A minibinder against the chemotaxis phosphatase CheX

The surface that the binder covered on Marinitoga CheX was almost entirely helical. It offered a hydrophobic patch of leucines, valines and isoleucines, bordered by acidic side chains and asparagines. All structures and binding effects described here came from computation, and none was tested by experiment.

The target sequence was: MERKKIIIGIKKSETVLRNLTGMDIIMEFDKLLISKLNNIINNKSYTLYQTAISKEKKWDFYFTMLSDEFLKFLALVEHYSQIDTIEAEDVLDSFLEIGNIICGNVISVLTSGHNEVKFAIPILLKSSEIKSLTVNAIKIKFEVKETDITGYLLFAFNEGDRNVY

The 70-residue starting binder was: EFRFLRRQFKKMFEEAKGNPNPEESEKIMERMVEVFKSLNPEYKKNILEFMKKFDPEMFKEFLKVLKEFQ

Each trial mutated the best binder so far, called the reference, and was compared with it.

Trial 1 was K11R+S38G. In the binder's first helix, Lys11 hydrogen-bonded to the backbone of target Val77; in the second, Ser38 rested on target Val16. The pair outperformed the start in silico and became the reference. Arg11 kept the hydrogen bond, Gly38 only grazed the target, and binder Glu34 settled against target Asn19. These modest shifts did not clearly explain the gain.

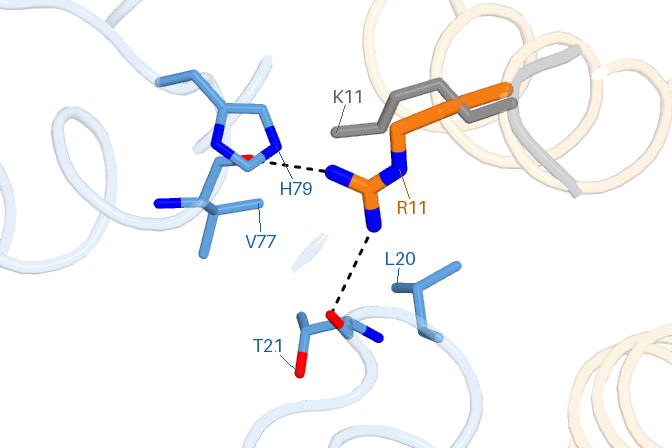
K11R near target Leu20 and Val77, with the old side chain gray, the new one orange and target residues blue. Dashes in these pictures mark polar contacts in a single prediction; the text follows the consensus of the predictions, so the two can differ.

Trial 2, R3K+L5Y, altered the beginning of the first helix. Arg3 formed salt bridges with target Asp90 and Asp93, Leu5 lay against target Leu20, and both backbones bonded to target Glu97. Predicted affinity fell sharply. Lys3 held no lasting contact, Tyr5 hardly reached the target, and binder Phe4 lost its own bond to Glu97. The bulkier tyrosine or shorter lysine may have unseated this end of the helix.

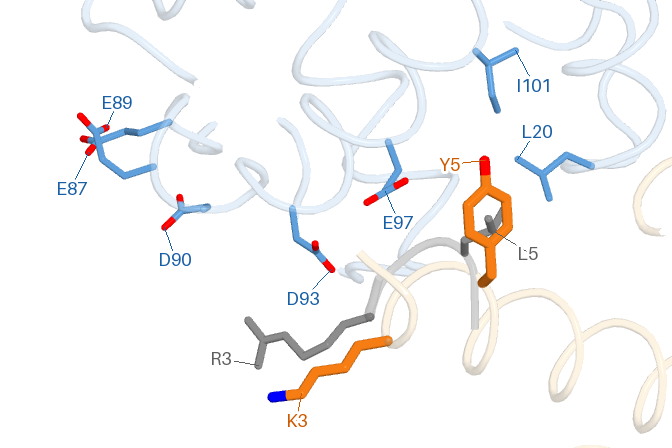
R3K and L5Y with target Leu20, Asp90, Asp93 and Glu97.

Trial 3 combined F4Q+L5I+R7M+Q8E. Phe4 nestled among target Leu20, Leu74, Val77 and Ile98, and Arg7 paired with target Glu78 and Asp90. Leu5 and Gln8 touched Leu20, with Gln8 also bonding to Glu78. The variant ranked far lower and could not be placed reliably. Removing an aromatic anchor and a positive charge, while adding a negative one near acids, plausibly all contributed.

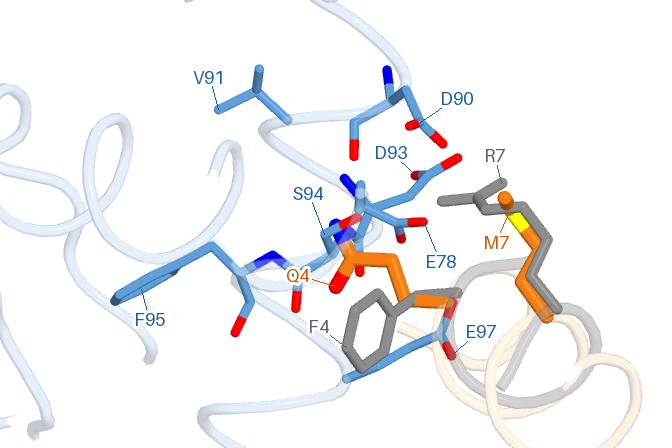
F4Q and R7M, laid onto the earlier design's pose, near target Glu78, Asp90, Ser94 and Glu97.

In trial 4, R3K+E34D, the binder residues replaced were Arg3, partner of the two aspartates, and Glu34, which leaned on target Asn19. This pair underperformed badly in silico. Lys3 kept only the backbone bond to target Glu97, and Asp34 made little contact. Charge alone was apparently insufficient, perhaps because arginine's longer reach and broad guanidinium group suit carboxylates better.

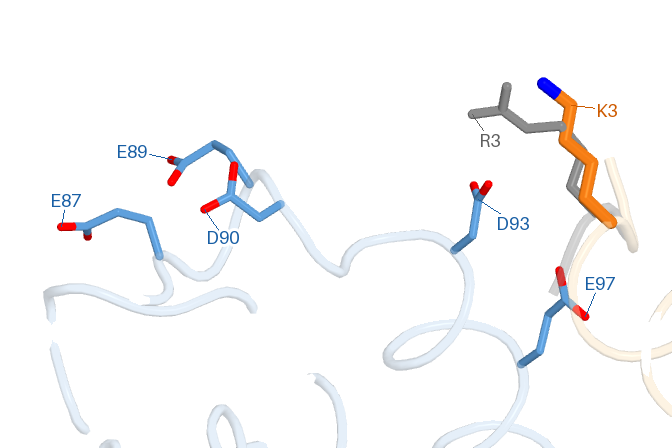
R3K with target Asp90, Asp93 and Glu97.

Trial 5 tested R7K+N40E. Arg7 bridged target Glu78 and Asp90, while Asn40, in a binder loop, hydrogen-bonded to target Asn100. The mutations were predicted to be very harmful, and no dependable binding mode emerged. Lysine may have been unable to span both acids, or glutamate may have spoiled the loop contact.

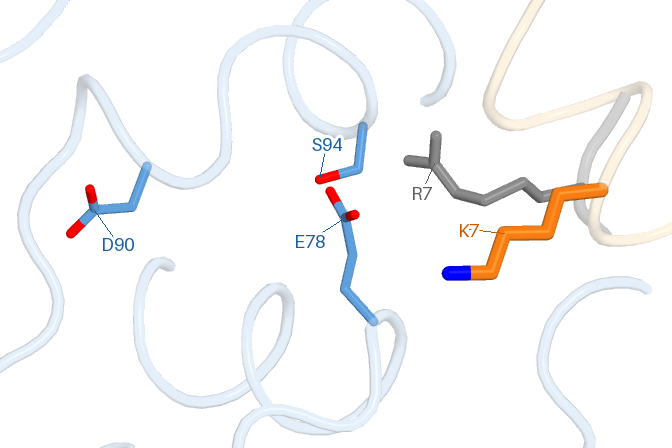
R7K with target Glu78, Asp90 and Ser94.

Trial 6, L5V+Q8N, shortened two binder side chains lying on target Leu20. It ranked much lower than the reference. Val5 no longer reached Leu20, and Asn8 touched it but lacked glutamine's hydrogen bond to target Glu78. Both replacements also favor helices less, which may have added to the cost.

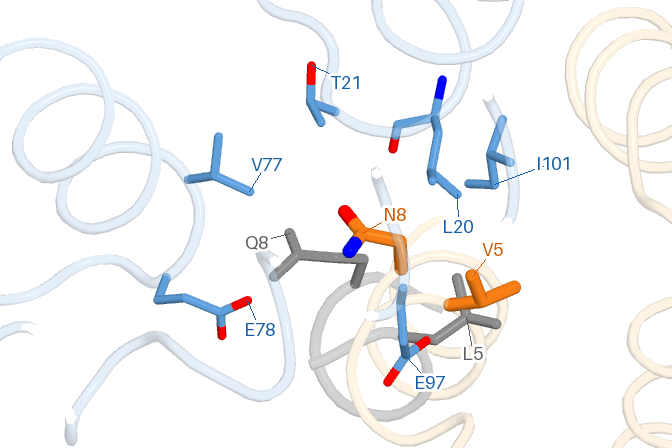
L5V and Q8N with target Leu20, Glu78 and Glu97.

Trial 7 introduced F9H+N40K. Phe9, in the first helix, only brushed target Leu20, and Asn40 bonded to target Asn100. Predicted affinity dropped steeply, leaving the binder's position uncertain. Both charges had now fared poorly at position 40, hinting at a preference for the small neutral amide, although neither was tested alone.

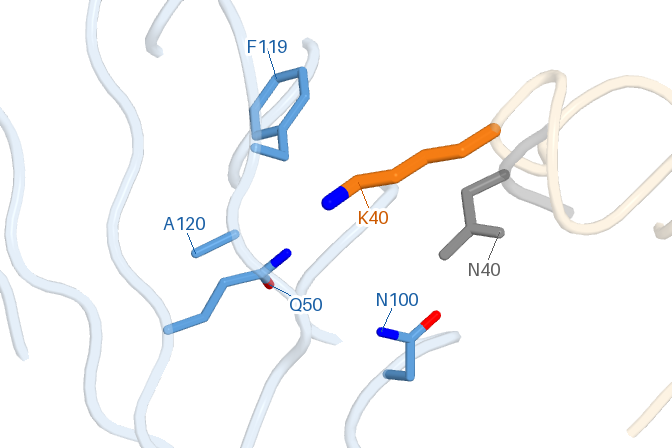
N40K, laid onto the earlier design's pose, near target Gln50, Asn100 and Phe119.

Trial 8 was L5I+R31Y+E34R+E42Y. Leu5 touched target Leu20, Arg31 and Glu34 in the second helix met target Asn19, and Glu42 in the third skimmed target Ile121. The combination underperformed by a wide margin in silico. Without a trustworthy modeled complex, the loss could not be traced to any one mutation.

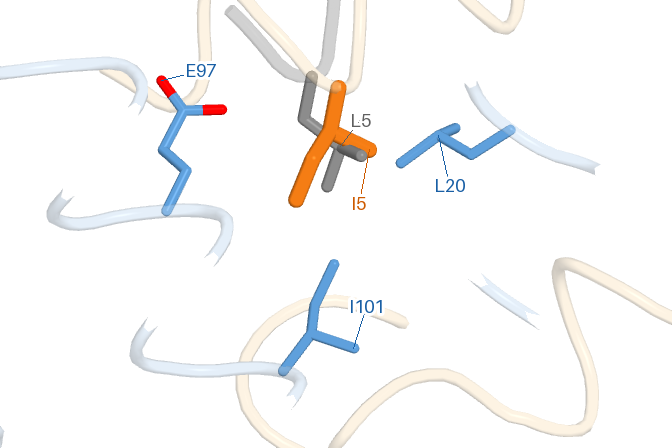
L5I with target Leu20, Glu97 and Ile101.

Trial 9 brought F4M+L5A+R31K+L39W. Phe4 and Leu5 covered the hydrophobic patch, Arg31 bonded to the backbone of target Asn19, and the loop residue Leu39 lay on target Ile101. The result ranked far lower, with no convincing placement. Methionine and alanine may have underfilled the patch, while tryptophan may have crowded the loop.

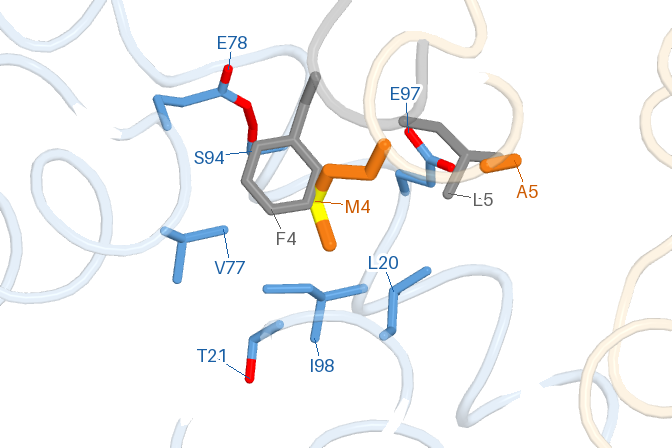
F4M and L5A with target Leu20, Val77, Glu97 and Ile98.

Trial 10, F4Y+Y43F, added one hydroxyl and removed another. Phe4 reached across the patch to target Leu74, and Tyr43, in the third helix, sat against target Glu97 and Asn100. The exchange was predicted to be strongly harmful. Phe43 kept both contacts, but Tyr4 lost Leu74, and binder Arg7 let go of target Asp90. A polar hydroxyl in a greasy pocket seemed the likelier culprit.

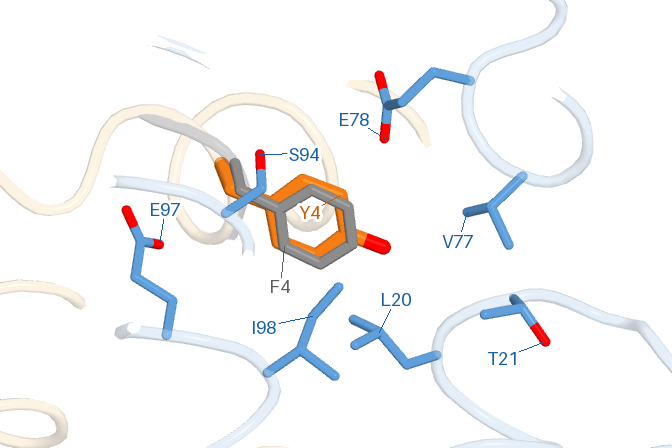
F4Y with target Leu20, Val77, Glu78 and Ile98.

Trial 11 paired F2R+L5I. Phe2, just before the first helix, grazed target Glu97, and Leu5 contacted target Leu20. Predicted affinity fell a long way. Both new side chains lay against Glu97, but Ile5 missed Leu20 and binder Phe4 slipped off target Leu74. Like valine, isoleucine branches close to the backbone, and it may have lacked the shape to reach Leu20.

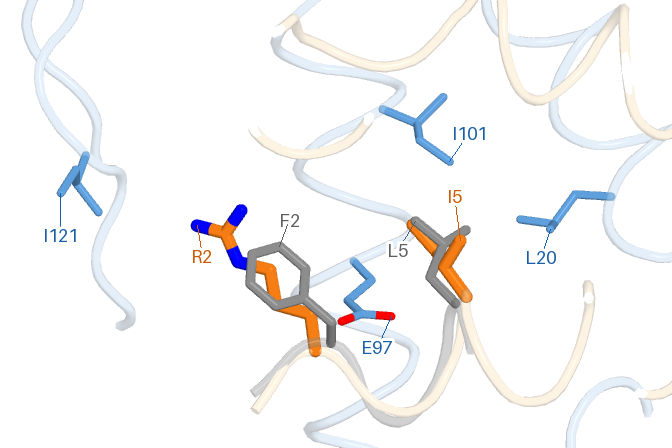
F2R and L5I with target Leu20, Glu97 and Ile101.

Trial 12 combined F2L+M12R+R31K+K37Q. Phe2 barely met target Glu97, and Met12, in the first helix, barely met target Asn19 and Leu20. Arg31 bonded to the Asn19 backbone, and Lys37 had no stable partner. The set ranked higher, and all four mutations entered the reference. Arg12 lay along target Leu20 and Thr21 and bonded to their backbones, while binder Phe9 and Met32 closed onto Leu20. Leu2 rested on Glu97, Lys31 still touched Asn19, and Gln37 stayed free. Arginine can bond to exposed carbonyls at a helix end, a plausible but unproven source of the gain.

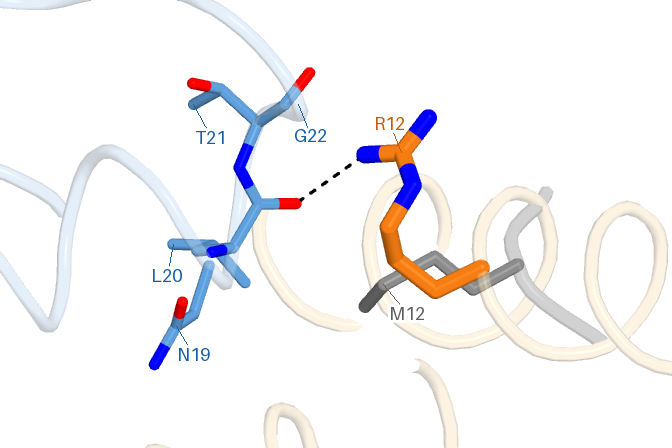
M12R with target Asn19, Leu20, Thr21 and Gly22.

Trial 13 tested E1S+E34F. The terminal Glu1 had no regular contact, and Glu34 now hydrogen-bonded to target Asn19. Predicted affinity rose, and both mutations were carried forward. Ser1 remained unengaged, whereas Phe34 lay across target Thr15 and Val16. Covering that nonpolar surface probably outweighed the lost hydrogen bond, though removing two negative charges could also have helped at this acidic site.

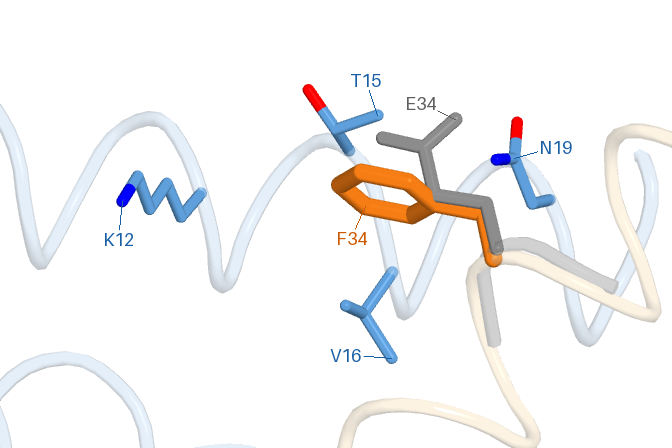
E34F with target Lys12, Thr15, Val16 and Asn19.

Trial 14 was F4Y+R7H. Phe4 occupied its pocket by target Leu74, Val77 and Ile98, and Arg7 paired with target Glu78. The variant underperformed heavily in silico, and its placement was unreliable. Tyrosine may again have suited the pocket poorly, and short, mostly neutral histidine was unlikely to preserve the salt bridge.

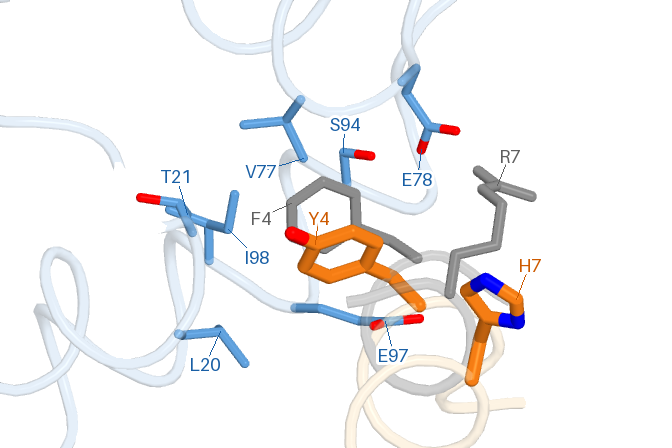
F4Y and R7H with target Val77, Glu78, Ser94 and Ile98.

Trial 15 made the mutations Q8V+R12M. Gln8 lay on target Leu20, and Arg12 on both Leu20 and Thr21. The design ranked far below the reference. Val8 still touched Leu20, but Met12 found no steady partner, and binder Phe9 and Met32 withdrew from Leu20. This reversal of trial 12's contacts supported a role for Arg12, although valine may have shared the blame.

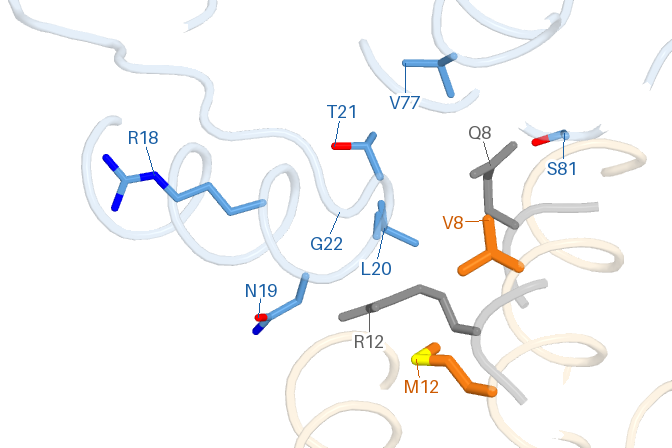
Q8V and R12M with target Leu20, Thr21 and Val77.

Trial 16 combined L2F+R3L+Q8S+K31F. Leu2 touched target Glu97, Arg3 paired with target Asp90, Gln8 met target Leu20, and Lys31 met target Asn19. Together they were predicted to be severely harmful. Ser8 and Phe31 kept those contacts and the Phe2 backbone bonded to target Asp93, but Leu3 could form no salt bridge, and binder Phe4 lost target Leu74. As with lysine, losing arginine's hold on the acidic rim probably mattered.

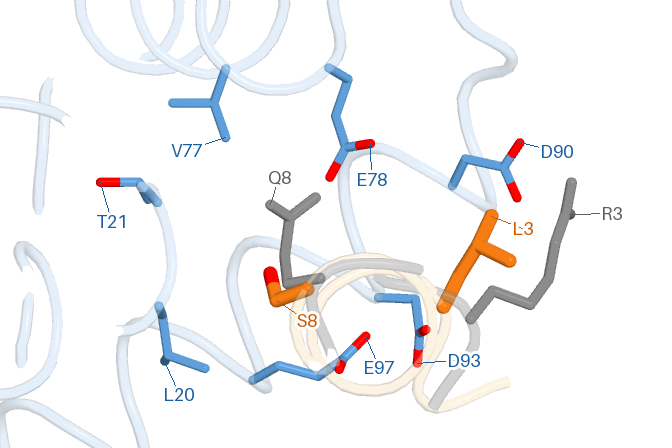
R3L and Q8S with target Leu20, Glu78, Asp90 and Glu97.

The best design was therefore that of trial 13, carrying E1S+F2L+K11R+M12R+R31K+E34F+K37Q+S38G. It far outperformed the start in silico, and its interface was modeled with confidence.

Its sequence was: SLRFLRRQFKRRFEEAKGNPNPEESEKIMEKMVFVFQGLNPEYKKNILEFMKKFDPEMFKEFLKVLKEFQ

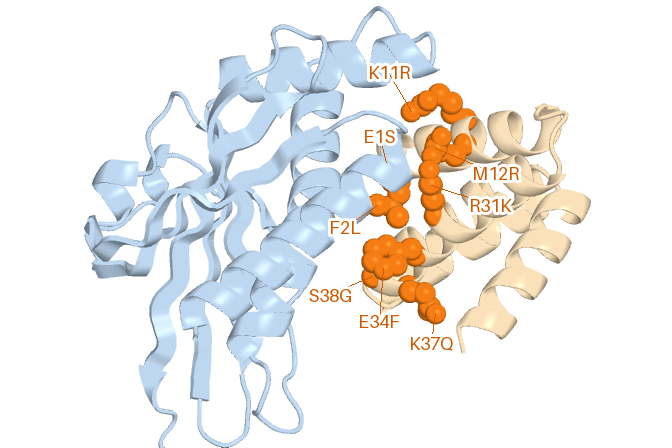
The whole final complex, with the target pale blue, the binder pale orange and side chains that differ from the start as orange spheres.

The predictions favored a binder anchored by its first helix. Phe4 filled the pocket by target Leu74, Val77 and Ile98, Leu5 covered target Leu20 and Ile101, and the backbone of binder residues 3 to 5 bonded to target Glu97. Arginines at positions 3 and 7 answered target Asp90 and Glu78. Around target Leu20, the preferred binder had Gln8, Phe9, a long Arg12, and nonpolar Met32 and Val35, with an aromatic residue at 34 over target Thr15 and Val16. Binder Leu39 on target Ile101, and Asn40 and Tyr43 at target Asn100, completed the interface.

Because mutations always came in groups, the cautions remained inferences. The predictions argued against replacing Phe4, even with tyrosine; smaller, beta-branched or aromatic residues at 5; shortening Gln8; a charge at 40; and giving up Arg3 or Arg7, even for lysine.